User: The target is a putative Se/S carrier protein-like domain-containing protein from Treponema, possibly just one domain of it.

Target sequence: MKNYYVFLPDSKTALKLYGLIKKEGIKCTMAPTPREAEACCGVSILYYDFSDTDKIKEIIEEEGIKISKFWESEKIFNPERNKFC

Starting nanobody, numbered sequentially: QVQLVESGGGLVQAGGSLRLSCAASGRTFGELLEGWFRQAPGKEREFVAVVDFLMDDPDYAHSVKGRFTISRDNAKNTVYLQMNSLKPEDTAVYYCAVLVRDSGGRFEIYWGQGTQVTVSS

Folding the sequences together gives this model.
Amino acid sequence: MKNYYVFLPDSKTALKLYGLIKKEGIKCTMAPTPREAEACCGVSILYYDFSDTDKIKEIIEEEGIKISKFWESEKIFNPERNKFC
Amino acid sequence: QVQLVESGGGLVQAGGSLRLSCAASGRTFGELLEGWFRQAPGKEREFVAVVDFLMDDPDYAHSVKGRFTISRDNAKNTVYLQMNSLKPEDTAVYYCAVLVRDSGGRFEIYWGQGTQVTVSS
Repeated sequence: MKNYYVFLPDSKTALKLYGLIKKEGIKCTMAPTPREAEACCGVSILYYDFSDTDKIKEIIEEEGIKISKFWESEKIFNPERNKFC
Repeated sequence: QVQLVESGGGLVQAGGSLRLSCAASGRTFGELLEGWFRQAPGKEREFVAVVDFLMDDPDYAHSVKGRFTISRDNAKNTVYLQMNSLKPEDTAVYYCAVLVRDSGGRFEIYWGQGTQVTVSS
């Protein structure tokens, strides 16, 4: 199982995007940005289904939300990790 | 733990105004981000407004910009939502939300129980 992230500049932006994504019925949560992706203190939206990515991008564009990047990580049950943005 | 007590909901005619209040109690330290969401019958809960507690820098859903104003009273640890020029589509249960960062650095969202706002035409 893979985890998918949208890295955000602050918690205010994250809560706004979280609420807009949840409105579409998409499973997500607010999470610290993974340490392997950034040095410290980031905030992200964590979501679980890659097929939701296009809808999330649409929301970001429609609302003019500033993001840092999209990011993907492997779960503990997969010993290899893949990174992409 | 944070407890949220909402008030100010009710029935109002279109074009009218209401002010919702959200009083937070319990542990309120850390980065506190306070906001409002709403859920209309048969719809998902949607974002309405948010304010960064430290920056006093609000943001709004497009559908409510210019009509709703989020504010806070630091002495009372209370967040307000002033709703003006109300429309029937604003009819919903309004939920207060507080974002905190727990001792482990994880984010938690605390929700109030909701207050009904009904806007009649």

Advisor: All the structures and binding effects discussed here are computed predictions rather than measurements.

User: What does P58G/D59N/F107L do to the starting nanobody?

Advisor: It is expected to be a weaker binder. Originally, the binder's Asp59 forms a salt bridge with the target's Lys16, Pro58 grazes Lys12, and Phe107 rests against Met30, Ala31, Pro32 and Val43. The mutant has no reliable pose. Losing the charge or loosening CDR2 with glycine could matter, but the swaps cannot be separated.

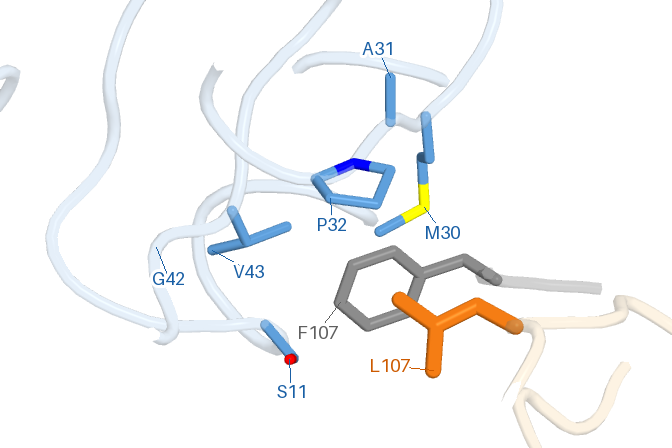
F107L, overlaid on the earlier pose near the target's Met30, Pro32 and Val43, with the old side chain gray, the new one orange and target residues blue. Throughout, dashed lines are the polar contacts of just the one model drawn; the discussion ignores those that don't recur across predictions.

User: And L33G/V50Q?

Advisor: This mutant is expected to bind far more weakly, and cannot be placed with confidence. The binder's Leu33 covers the target's Ser11, Lys12 and Leu15, while Val50 meets Lys12. Removing one side chain and making the other polar plausibly strips nonpolar cover from this helix.

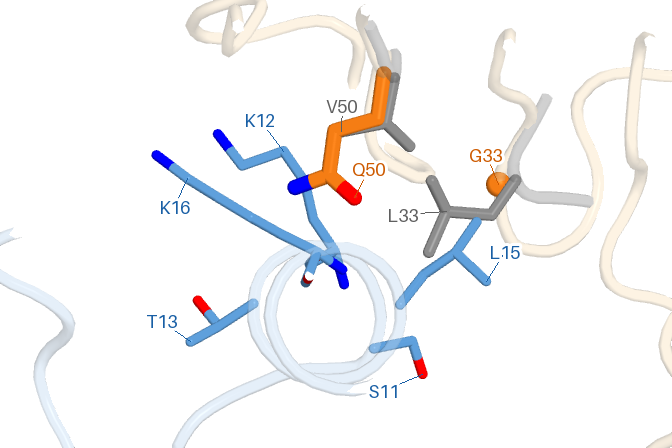
L33G/V50Q, overlaid on the earlier pose beside the target's Ser11, Lys12 and Leu15.

User: What about L33I?

Advisor: A stronger binder is expected, so it becomes the current lead. In CDR1, Ile33 keeps leucine's contacts with the target's Ser11, Lys12 and Leu15, and the binder's Leu99 now reaches Leu15 too. The different branching may let neighboring side chains fit more closely.

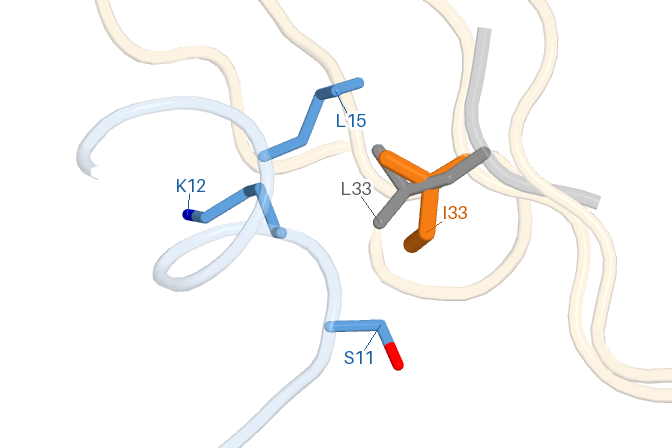
L33I beside the target's Ser11, Lys12 and Leu15.

User: How does I33A/S103R compare with that?

Advisor: It is expected to be a stronger binder still, and both swaps carry forward. Ala33 retains only the target's Ser11, which the binder's Leu32 now also touches. Position 103 in CDR3 has no lasting contact as serine or arginine. The contacts do not explain the gain, though they suggest that position 33 needs little bulk.

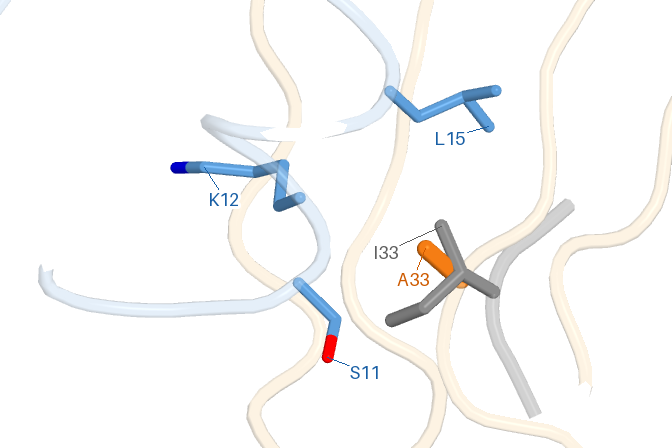
I33A beside the target's Ser11, Lys12 and Leu15.

User: What happens with F107Y?

Advisor: The expectation is a weaker binder than the current lead. Tyr107 touches the target's Met30, Ala31, Pro32 and Val43 just as phenylalanine does. Its added hydroxyl may be poorly accommodated on this nonpolar patch.

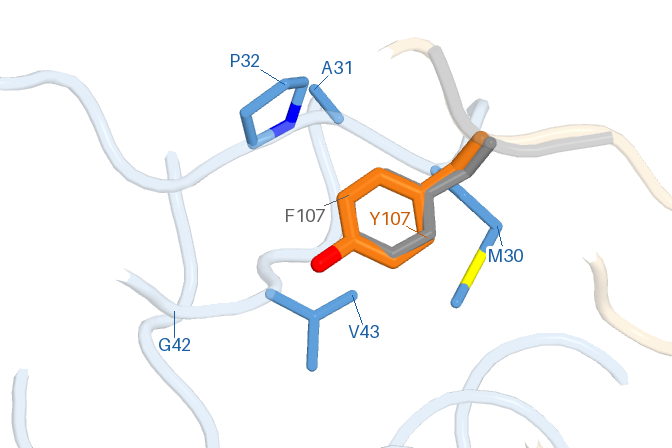
F107Y against the target's Met30, Ala31, Pro32 and Val43.

User: And R101W, also in CDR3?

Advisor: It is expected to bind more weakly. The binder's Arg101 brushes the target's Pro32, Cys41, Gly42 and Cys85, whereas tryptophan settles against Pro32 alone. A flexible hydrogen-bond donor may suit this spot better than a rigid ring.

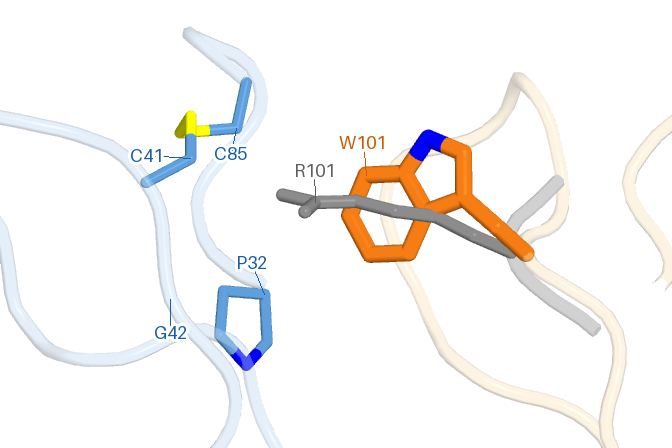
R101W near the target's Pro32, Cys41, Gly42 and Cys85.

User: What about V51D/F107Y/I109L?

Advisor: This combination is expected to be a weaker binder. Tyr107 loses the target's Met30 and Ala31, and Leu109 keeps Tyr18 but gives up isoleucine's contacts with Leu15 and Met30. Asp51, like valine, only skims Lys12. The binder's Asp57 also loses its salt bridge to Lys12, and its Asp52 approaches the target's like-charged Asp10. Both nonpolar fit and charge pairing seem to suffer.

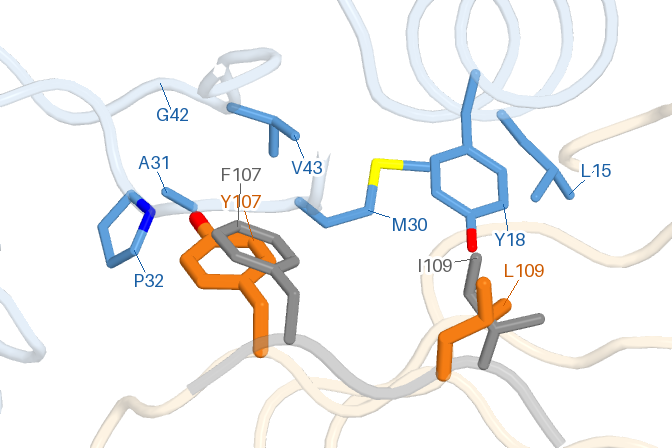
F107Y/I109L near the target's Leu15, Tyr18, Met30 and Pro32.

User: How does L99D fare?

Advisor: A much weaker binder is expected. Leu99 in CDR3 lies against the target's Ser11, Leu15 and Met30. Aspartate hydrogen-bonds to Ser11 and still touches Met30, but loses Leu15. The new bond probably cannot repay the cost of placing a charge among nonpolar side chains.

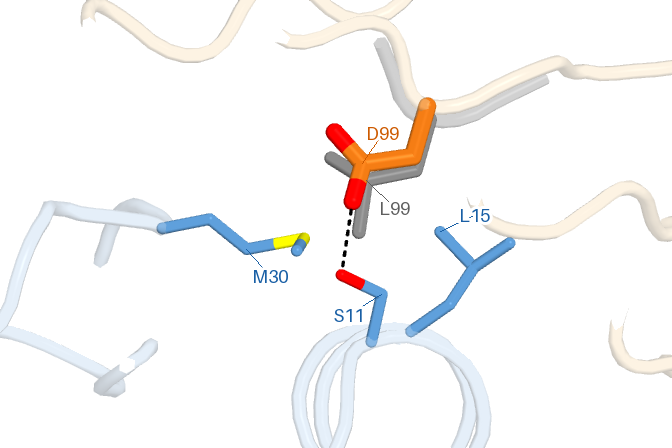
L99D beside the target's Ser11, Leu15 and Met30.

User: And L32F/D57Y/D59P?

Advisor: It is expected to bind far more weakly, with no dependable pose. In the current lead, Leu32 touches the target's Ser11, while Asp57 and Asp59 form salt bridges with Lys12 and Lys16. Removing both acids is a plausible cause, although the larger ring at 32 or the proline's backbone constraint could contribute.

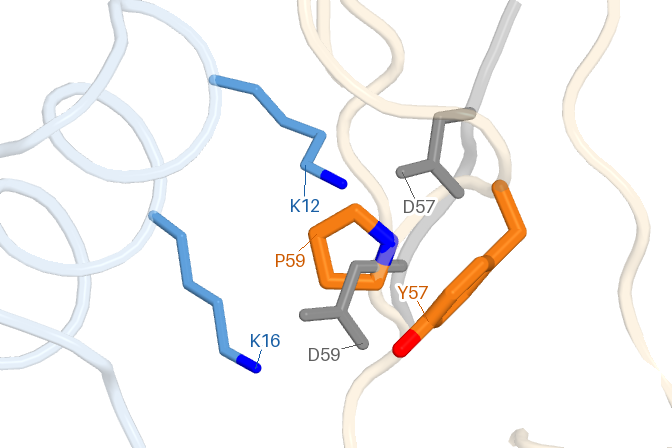
D57Y/D59P, overlaid on the earlier pose near the target's Lys12 and Lys16.

User: What does D52W do in CDR2?

Advisor: It makes for a much weaker expected binder. Asp52 sits against the target's Lys12, and tryptophan touches both Lys12 and Asp10. The binder's Ala33 loses Ser11, while its Tyr60 gains a hydrogen bond to Lys16 and its His62 reaches the target's Glu62 and Glu63. These changes suggest that the bulky ring shifts the nanobody into a poorer fit.

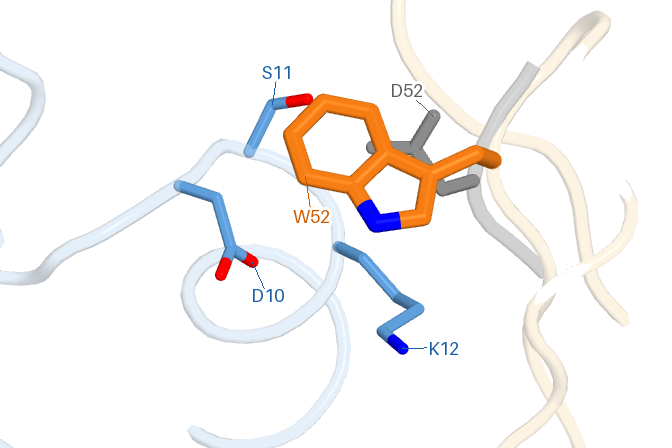
D52W beside the target's Asp10, Ser11 and Lys12.

User: What about G35Y/R101I?

Advisor: This mutant is also expected to be a far weaker binder, and its placement is uncertain. The binder's Gly35 lies just within reach of the target's Leu15, so tyrosine may not have room. Isoleucine also removes Arg101's polar tip from near Cys41 and Gly42. Either swap could be responsible.

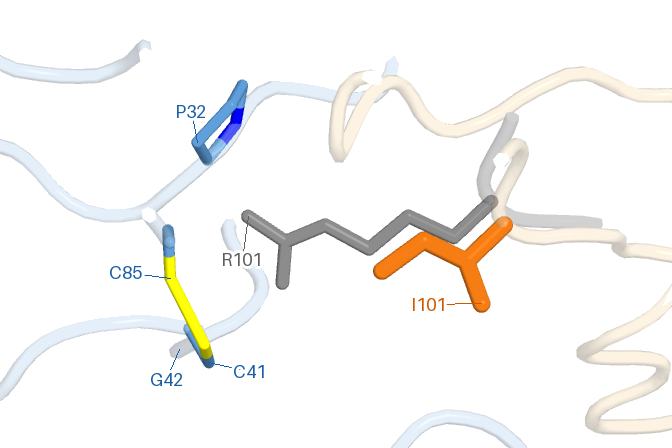
R101I, overlaid on the earlier pose near the target's Pro32, Cys41, Gly42 and Cys85.

User: And I109Y?

Advisor: Expect a weaker binder. Tyr109 in CDR3 keeps isoleucine's contacts with the target's Leu15, Tyr18 and Met30, but the framework contacts change. The binder's Phe37 trades Leu15 for Leu20, its Glu46 loses the salt bridge to Lys23, and its Glu44 nears the target's like-charged Glu24. The larger side chain may nudge the framework out of place.

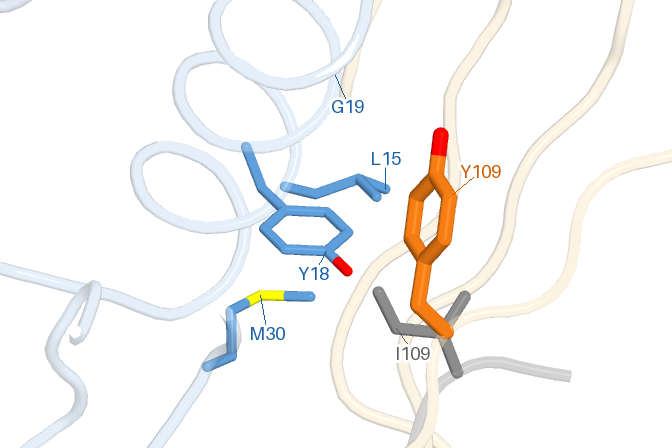
I109Y beside the target's Leu15, Tyr18 and Met30.

User: What does F107L do by itself?

Advisor: It is expected to be a stronger binder and becomes the current lead. Leu107 preserves the contacts with the target's Met30, Ala31, Pro32 and Val43. The binder's Arg101 gains a hydrogen bond to the Gly42 backbone, Val50 reaches Lys16 and Asp57 lies closer against Lys12, although Phe47 loses Leu20 and Leu99 loses Ser11. A smaller nonpolar group may let CDR3 seat better. The first mutant's setback may therefore have come from its CDR2 swaps, though the background differs.

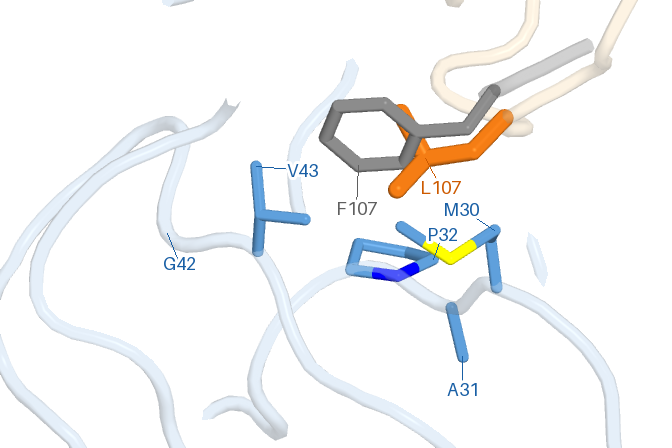
F107L against the target's Met30, Ala31, Pro32 and Val43.

User: And L107N from there?

Advisor: A far weaker binder is expected. Asn107 keeps the target's Met30 and hydrogen-bonds to the Ala31 backbone, but loses Pro32 and Val43. The binder's Arg101 also lets go of Cys41. Since asparagine is close to leucine in size, the patch appears to need nonpolar character.

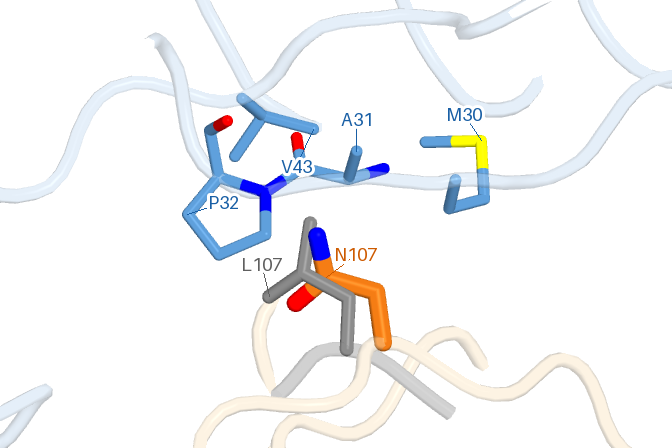
L107N near the target's Met30, Ala31, Pro32 and Val43.

User: How about G30R/P58T/G104N?

Advisor: This mutant is expected to be a stronger binder, so all three swaps join the current lead. Gly30 in CDR1 has no lasting contact, whereas Arg30 lies against the target's terminal Cys85 and hydrogen-bonds to its backbone. Position 58 still only grazes Lys12, and position 104 still only skims Pro79, Glu80 and Lys83. The binder's Ala33 loses Lys12, Val50 loses Lys16, and Asp57 nears the target's Asp10. Arg30 offers the most visible explanation, but its effect is not isolated.

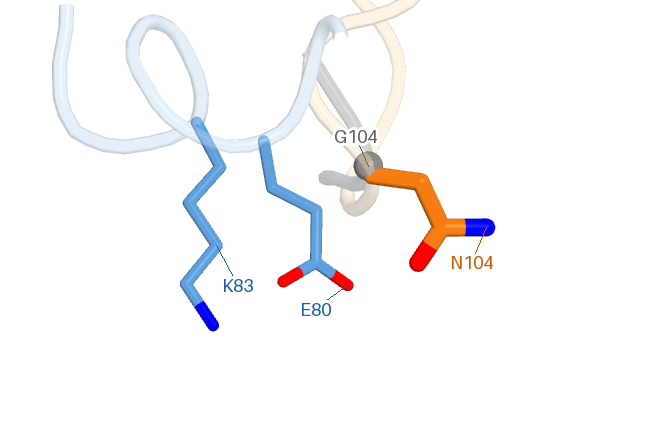
G104N near the target's Glu80 and Lys83.

User: What happens with R30K/A33G/L99R?

Advisor: It is expected to bind much more weakly, and no trustworthy pose emerges. The swaps alter the binder's contacts with the target's Cys85, Ser11 and Met30, respectively. A charge at 99 may be costly again, as with aspartate, but the other swaps could share the blame.

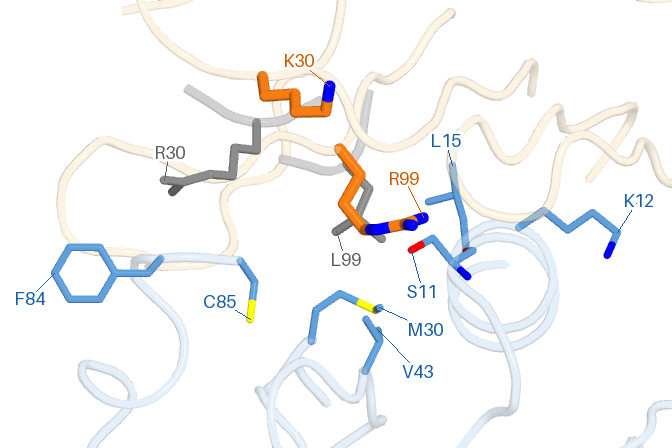
R30K/L99R, overlaid on the earlier pose near the target's Leu15, Met30 and Cys85.

User: And F29Y/D57S/D102L?

Advisor: It is expected to be about as strong a binder as the current lead, which stays in place. The binder's positions 29 and 102 make no sustained contact before or after. Ser57 replaces the salt bridge to the target's Lys12 with a hydrogen bond and removes a negative charge near Asp10. Those effects may roughly cancel.

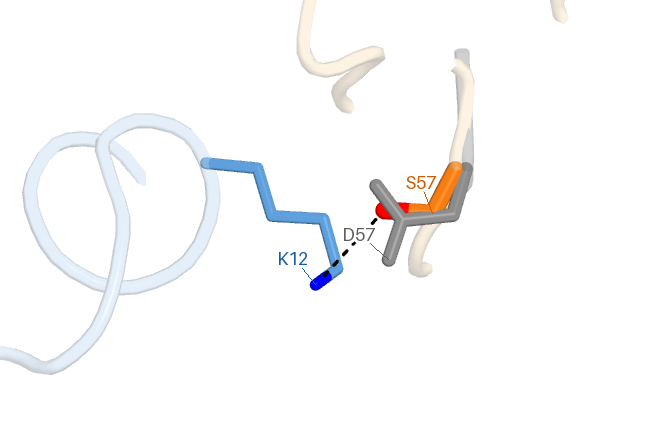
D57S beside the target's Lys12.

User: What about V51P?

Advisor: The expected result is a far weaker binder. Either residue makes only marginal contact with the target's Lys12, so the effect is probably indirect. The binder's Asp52 loses its hydrogen bond to the Ser11 backbone, and Arg30 loses its bond to Cys85, although Asp59 gains a salt bridge to Lys12. Proline may distort the strand leading into CDR2.

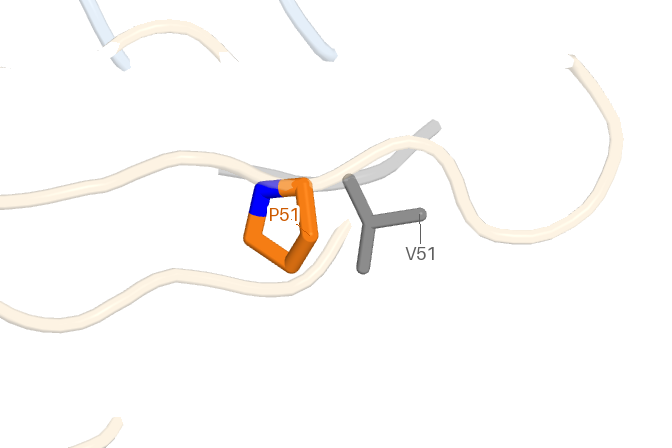
V51P, with no target residue close enough to be drawn.

User: And D52Y/D59N/R101V?

Advisor: It is expected to be a much weaker binder, without a credible pose. In the current lead, Asp52 hydrogen-bonds to the target's backbone at Ser11 and Lys12, Asp59 pairs with Lys16, and Arg101 hydrogen-bonds to the Cys41 backbone while touching Asn82 and Cys85. The swaps threaten all these polar links together, so no single one can be blamed.

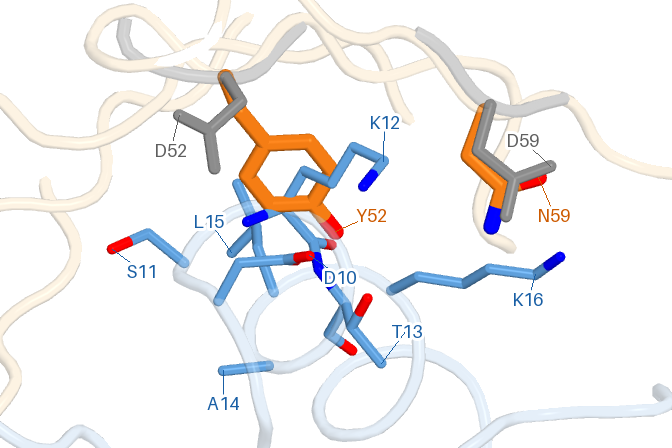
D52Y/D59N, overlaid on the earlier pose near the target's Ser11, Lys12 and Lys16.

User: Which design comes out best overall?

Advisor: The one carrying G30R/L33A/P58T/S103R/G104N/F107L. It is expected to be a far stronger binder than the starting nanobody, and its interface is predicted with confidence.

Final sequence: QVQLVESGGGLVQAGGSLRLSCAASGRTFRELAEGWFRQAPGKEREFVAVVDFLMDDTDYAHSVKGRFTISRDNAKNTVYLQMNSLKPEDTAVYYCAVLVRDRNGRLEIYWGQGTQVTVSS

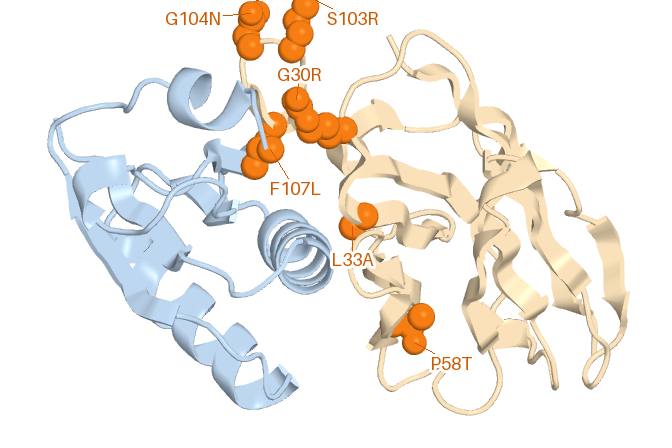
The whole final complex, with the target pale blue, the binder pale orange and side chains that differ from the start shown as orange spheres.

User: So what does this target want from a binder?

Advisor: The predictions favor medium-sized aliphatic side chains on its nonpolar surface: the binder's Leu107 over Met30, Ala31, Pro32 and Val43, Leu99 against Met30, and Ile109 against Leu15, Tyr18 and Met30. Along the target's helix, the binder's Phe37, Phe47 and Val50 add cover, and alanine suffices at 33.

Around that core, the favored design pairs the binder's Asp57, Asp59 and Glu46 with the target's Lys12, Lys16 and Lys23, although serine appears tolerable at 57. The binder's Asp52, Arg101 and Arg30 hydrogen-bond to the target's backbone at Ser11 and Lys12, at Cys41 and at Cys85, respectively.

The predictions disfavor a charge at binder position 99, polar groups at 107, large rings at 52, 101 or 109, and proline at 51. Glycine at 33, tyrosine at 35 and loss of Asp59 also look risky, though they appear only alongside other swaps.